# Designing a minibinder against a DUF4249 domain-containing protein

An exposed β-strand poses a chemical puzzle. Its backbone offers hydrogen bonds to a partner, but water can supply those too, and its side chains mix charges with nonpolar groups. What should a binder set against such a surface? Here the target is a DUF4249 domain-containing protein, and the binder has 77 residues.

Target sequence: MKNIITAILITLALSGCEKVLDLKYKDNKSSLIIEGNITNESGPYFVKLSRSVKLTSTGDYPAVDGALVIISDDAGNTDTLMAKGNGIYQTNTINGIENRTYTLVVRVDNEVYTAHSTMPAFVPFDSIKVETIKVVGDTQYNLIPVYTDPVYKGNNYRFVLTVNDKLINQHFVQQDDVRNGVVNTSRLEINDDDLELKKGDTISMEMQCVDDSVALYYKTLALIGDSGPGGGTTPNNPRNNISNGALGLFSAHTSVYKGVKILF

Starting binder: MIDESNVLAVILIADDGENRKELAFVEDPDDPDTIYAFIRELDADGRSIKVKNITPGGMTLEEAIAFYESFDPDEYR

The two are predicted to dock like this:
Amino acid sequence: MKNIITAILITLALSGCEKVLDLKYKDNKSSLIIEGNITNESGPYFVKLSRSVKLTSTGDYPAVDGALVIISDDAGNTDTLMAKGNGIYQTNTINGIENRTYTLVVRVDNEVYTAHSTMPAFVPFDSIKVETIKVVGDTQYNLIPVYTDPVYKGNNYRFVLTVNDKLINQHFVQQDDVRNGVVNTSRLEINDDDLELKKGDTISMEMQCVDDSVALYYKTLALIGDSGPGGGTTPNNPRNNISNGALGLFSAHTSVYKGVKILF
Amino acid sequence: MIDESNVLAVILIADDGENRKELAFVEDPDDPDTIYAFIRELDADGRSIKVKNITPGGMTLEEAIAFYESFDPDEYR
């Protein structure tokens, strides 16, 4: 049983593509959107450039080609990304290595944009605990990512959840741990009325270790979704780590996958 | 000493914020066709305080599912 689930997770990880949730950018003027990731998995890595549209517009964000895109690290490595078309830029040689700080520079339309992200130290992802709460006439399933938070402070964890091959469009962030060396007991808070976990479901979960600015970005995105109709408490776009008013995010993070099937 | 990687499922029995009690279904690491059910108590840090195997002879998956479906957490609170 575990070997089949493990093999499926390894196959999914070998696809090599970064996972990007559908993010909505609000802007009353056209701004550059920069979405870049570098991970501890084998490259290549990608940066996507597009432009925001007015709130009344429909359709995809227009791609931005013709940019100069450079990623460097604090160990003396520099990579000028290869344009692949449709706003996609691909790394050639740079490696994602934990504890390194990466700098992104984008030059386009006589503007310069910069971002920094530090890849945190790797934390093993041990398993996914499937927890049942039995109430009269109902069974609820919860997912608890099992990992041990290191003795040092400042760790942030982001989770990307897939159920039966469907990516769940929520932002899961766990941070606020003051406990040293303890196993996580916190559930993922699934707030989708259309998603009811049930016996037979196949769960795939990516655990990312992310730096503070990336954690804040995704935590803010989670709160925007919580505002709901009539709430209106969250600003248009979350604070990010990109200079010069660009939207999006540059994230250097570790990535590890686990899977489980709800057998009971 | 339960290896969390072998835990297939848990049923929450009680959680008072300081201690947590659960029924854990655990696959035998040497025989994946055999499943045990443990009552365990965990402290606030997630460490096991007490562990008791309540199915020492082990179960097949079918037997474990039947045990899971009939289990009443109120009997163990």

Every structure and every effect on binding described here comes from computation, and none from experiment.

In the starting model, the binder's first strand runs alongside target residues 129–134, while its helix lies against target F264. Residue numbers above 77 always belong to the target. Each step is compared with the reference, the best design up to that point.

## 1. I11V

Q: What does I11V do in the binder's first strand?

A: Computed binding is essentially unchanged, and the reference stays. Valine is a methylene shorter than isoleucine, but it keeps the β-branching that suits a strand and still touches target K134. A few nearby contacts lapse, including the hydrogen bond from binder Y68 to target T132, at no evident cost.

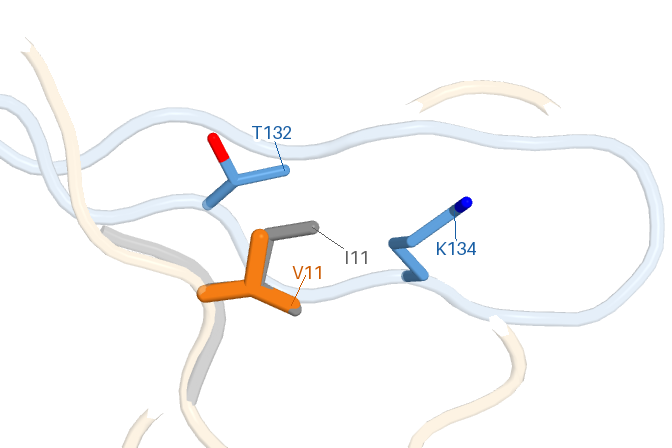
I11V is shown near target T132 and K134, with the old side chain in gray, the new one in orange and target residues in blue. Throughout, dashed lines are the polar contacts of just the one model drawn; the text counts only contacts that most of the models share.

## 2. L12P

Q: How does the same strand respond to L12P?

A: The variant underperforms by a wide margin in silico and is dropped. Binder L12 rests against target E131 and I133 and pairs through its backbone with T132. Proline has no amide hydrogen to donate and restricts the backbone, so it probably disrupts this pairing. No reliable bound arrangement emerges to confirm that.

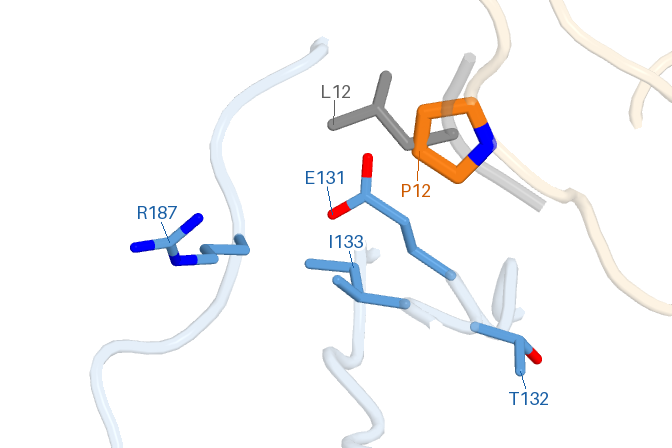
L12P is shown with target E131, T132, I133 and R187.

## 3. I65L

Q: What follows from I65L, in the binder's helix?

A: Computed binding holds level, so I65 remains. Both isomers lie against target F264, which suggests that this contact is indifferent to where the side chain branches.

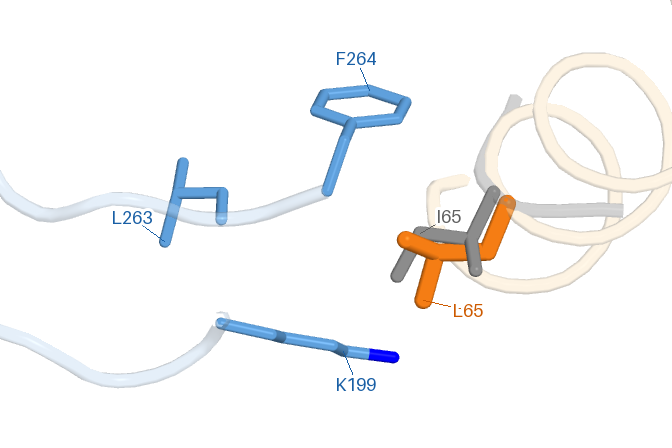
I65L is shown with target K199, L263 and F264.

## 4. Y68E

Q: What happens when Y68E trades a ring for a charge in the helix?

A: The variant performs about like the reference in silico and is not kept. Binder Y68 touches target T132, K134 and F264, and hydrogen-bonds to T132 and the F264 backbone. Glutamate gives up those bonds but still touches F264 and forms a salt bridge with K134. Binder E69 also pairs with target K199, while some backbone hydrogen bonds elsewhere disappear. Gains and losses may roughly cancel.

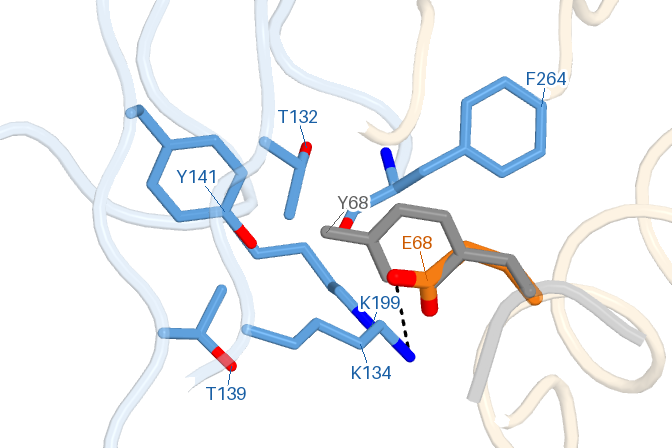
Y68E is shown among target T132, K134, K199 and F264.

## 5. I11Y

Q: How does I11Y fare in the first strand?

A: It is predicted to destabilize the complex severely, and I11 stays. Isoleucine sits against target K134, whereas the tyrosine variant cannot be placed on the target with any certainty. Since valine is tolerated here, the bulky ring may crowd the site, or the strand may miss its β-branched residue.

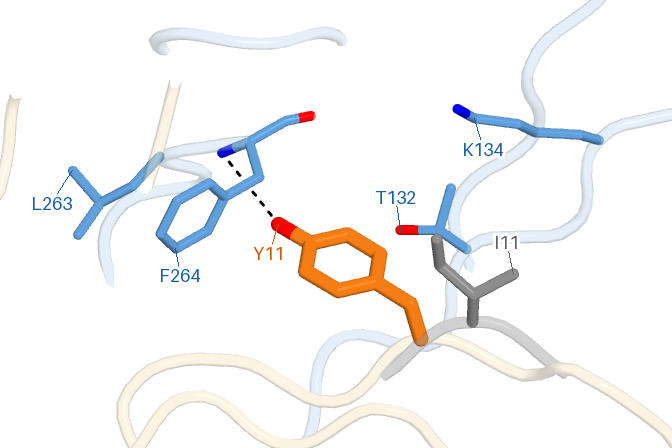
I11Y is shown with target T132, K134, L263 and F264.

## 6. S5T+I11Q+E69W

Q: What comes of S5T+I11Q+E69W, spanning a loop, the first strand and the helix?

A: Computed binding drops steeply, and all three are discarded. In the reference, binder S5 only grazes target D126 and S127, I11 touches K134, and E69 has a backbone hydrogen bond with K134. The variant yields no trustworthy complex. Losing the branched residue at 11 would fit step 5, but the other substitutions could equally be responsible.

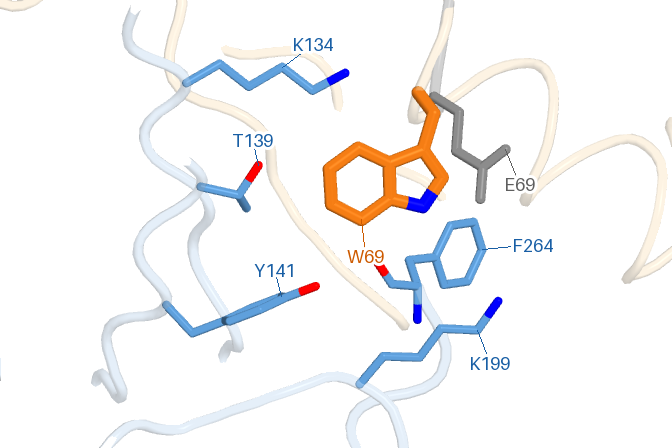
E69W is shown near target K134, Y141 and K199, with the variant laid onto the earlier design's pose.

## 7. V10A+L12D+D45R

Q: What is the effect of V10A+L12D+D45R, in the first strand and a loop?

A: This combination badly underperforms in silico, with no dependable placement, and the reference stands. Binder V10 and L12 pair with the target strand and cover K129, E131 and I133, while D45 meets target V182 and V183. Alanine offers less surface, aspartate could repel E131, and arginine reverses the loop residue's charge. These possible causes cannot be separated.

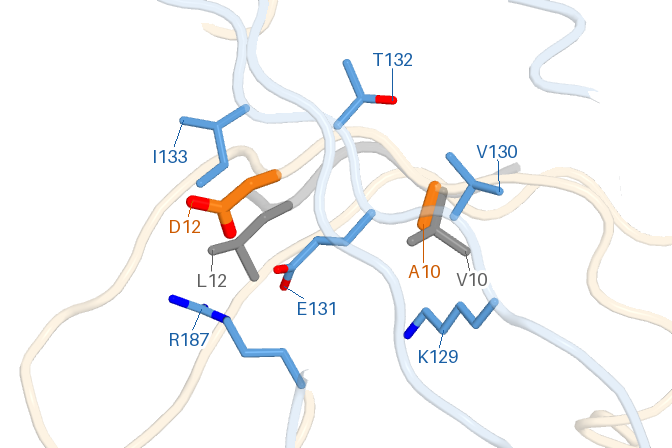
V10A and L12D are shown beside target K129, V130, E131, T132 and I133.

## 8. R40Y+I65E+Y68F

Q: Where does R40Y+I65E+Y68F, in the third strand and the helix, lead?

A: Computed binding goes up, and this variant becomes the reference. Binder R40 sits close to the like charge of target K129; tyrosine removes that pairing and makes no lasting target contact. Binder E65 keeps the F264 contact and adds a salt bridge to target K199. F68 loses tyrosine's hydroxyl but still touches T132, K134 and F264.

The binder also shifts: V10 loses its backbone pairing with target V130, and both V10 and L12 gain pairing with K134. Better charge complementarity is a plausible explanation, though no single substitution can claim the gain.

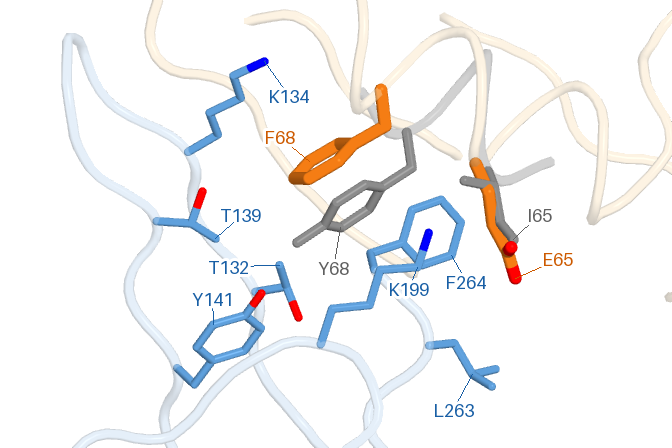
Y68F and I65E are shown with target T132, K134, K199 and F264.

## 9. A9V

Q: What does A9V bring to the first strand?

A: It is predicted to stabilize the complex greatly and is carried forward. Binder A9 touches target T132 and F264, whereas valine lies against V130 and F264. The binder shifts again, with V10 recovering its backbone pairing to V130 and its contacts with K129 and E131, while the new pairing with K134 is lost. A side chain larger than alanine probably fills the space between V130 and F264 better and helps settle the strand.

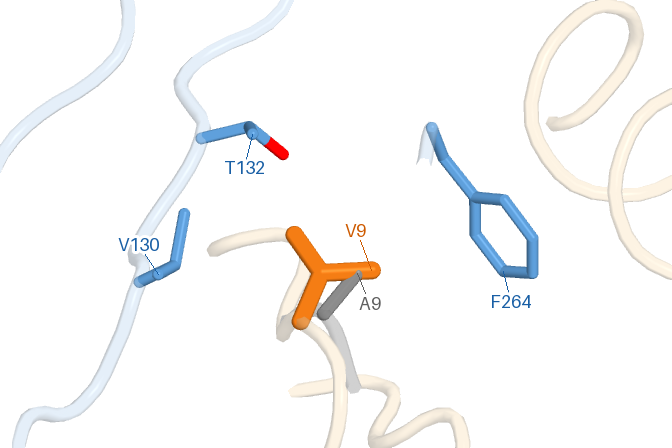
A9V is shown with target V130, T132 and F264, with the old binder laid onto the new pose.

## 10. R20K

Q: How does R20K play out in the binder's second strand?

A: Computed binding hardly moves, and R20 is retained. Either residue forms a salt bridge with target E131. Lysine avoids arginine's closeness to the positive K129 and R187, but binder E22 now lies near the negative E131. One unfavorable pairing may simply replace another.

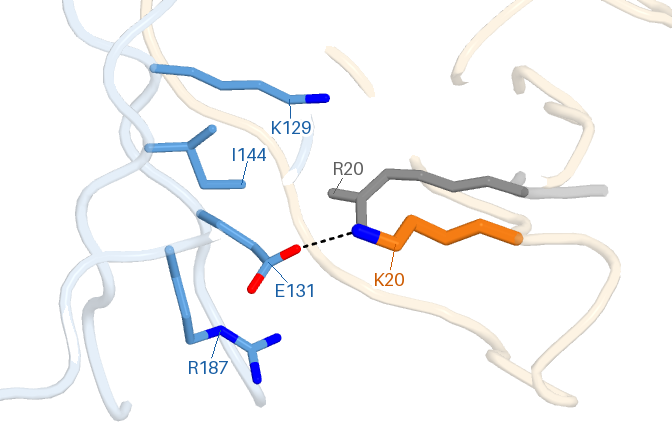
R20K is shown with target K129, E131 and R187.

## 11. L12N+E65A+F71Q

Q: What results from L12N+E65A+F71Q, across strand, helix and loop?

A: The set is predicted to destabilize the complex sharply and is set aside. In the reference, binder L12 pairs with target T132 and touches I133, E65 meets K199 and F264, and F71 only brushes K134. The variant has no credible docked structure. Asparagine's weak strand preference makes it a suspect, although the substitutions are not tested separately.

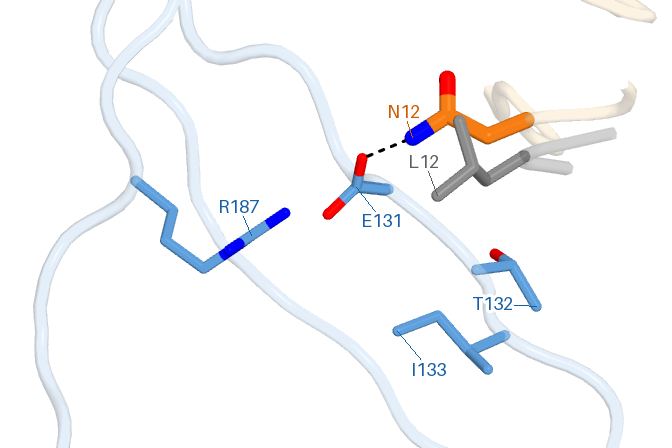
L12N is shown with target E131, T132, I133 and R187.

## 12. V9Q

Q: What happens when V9Q puts a polar side chain in the first strand?

A: It outperforms the reference in silico and takes its place. Glutamine keeps valine's contacts with target V130 and F264, and adds hydrogen bonds to T132 and the backbone of L263 and F264. Binder F71 also gains a backbone hydrogen bond with K134. Glutamine's methylenes seem to supply the bulk that alanine lacks, while its amide reaches polar partners that valine cannot use.

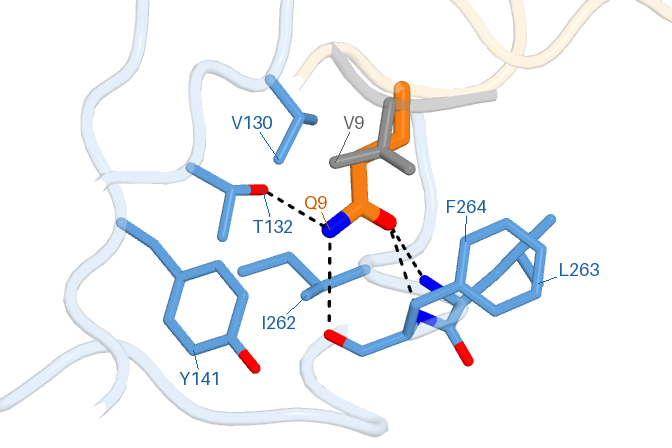
V9Q is shown with target V130, T132, L263 and F264.

## 13. Q9A+L12I+F68Y

Q: How does the complex respond to Q9A+L12I+F68Y, in the first strand and the helix?

A: Computed binding goes far down, no convincing placement is found, and the reference is unchanged. Alanine removes the side chain that links binder position 9 to target V130, T132, L263 and F264, a costly loss judging by steps 9 and 12. Yet isoleucine also reshapes the residue facing E131 and I133, and tyrosine returns a hydroxyl near T132, so the blame remains uncertain.

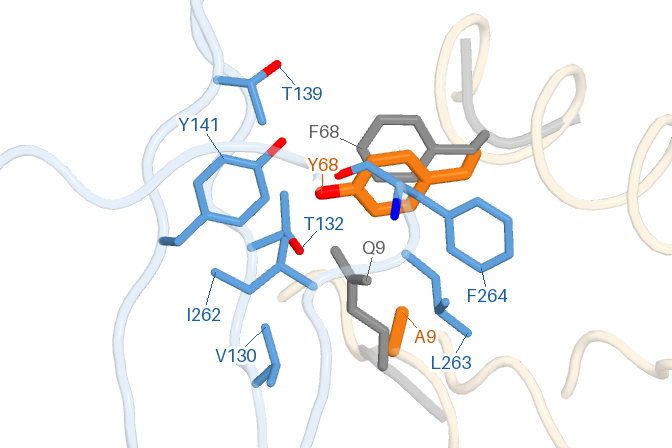
Q9A and F68Y are shown with target V130, T132, L263 and F264, with the variant laid onto the earlier design's pose.

## 14. E65L

Q: What does E65L do in the helix?

A: It leaves the predicted stability much the same, and E65 stays. Both side chains touch target F264. The salt bridge from E65 to K199 is already absent in this reference, which may explain why the charge is dispensable.

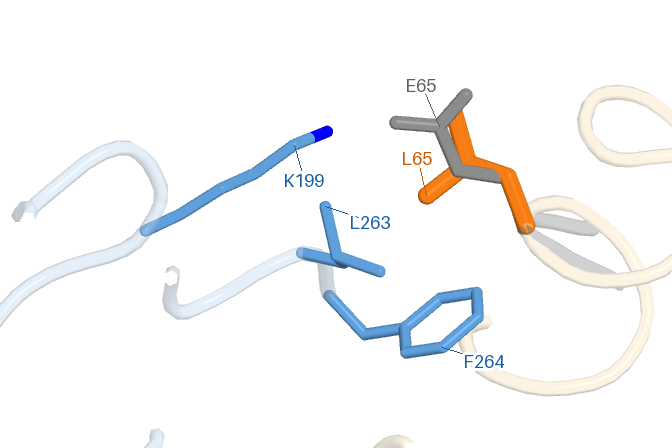
E65L is shown with target K199, L263 and F264.

## What this target wants

The best design comes from step 12. It carries A9Q+R40Y+I65E+Y68F and far outperforms the starting binder in silico, with an interface modelled at high confidence.

Final binder: MIDESNVLQVILIADDGENRKELAFVEDPDDPDTIYAFIYELDADGRSIKVKNITPGGMTLEEAEAFFESFDPDEYR

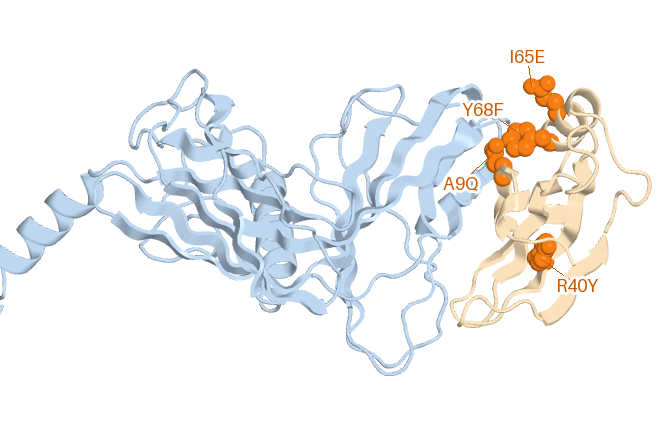
The whole final complex is shown with the target in pale blue, the binder in pale orange and the side chains that differ from the start as orange spheres.

The predictions favor a binder strand whose V10 and L12 pair with the backbone of target V130 and T132. Position 9 gives the clearest gains: valine is preferred to alanine, and glutamine to valine, apparently because it combines nonpolar contact with hydrogen bonds to T132 and the L263–F264 backbone. Position 11, beside K134, accepts isoleucine or valine.

Around target F264, the favored design gathers F25, L61, A64, E65 and F68. Positions 65 and 68 tolerate both nonpolar residues and glutamate in the backgrounds tested. Arginine or lysine at 20 pairs with target E131, and E22 pairs with K129. Removing the positive charge at 40 may help, though it is tested only in combination.

The predictions argue against proline at 12, tyrosine at 11 and alanine at 9. Every variant that replaces L12 fares much worse in silico, so leucine is the cautious choice there, even though only proline is tested alone.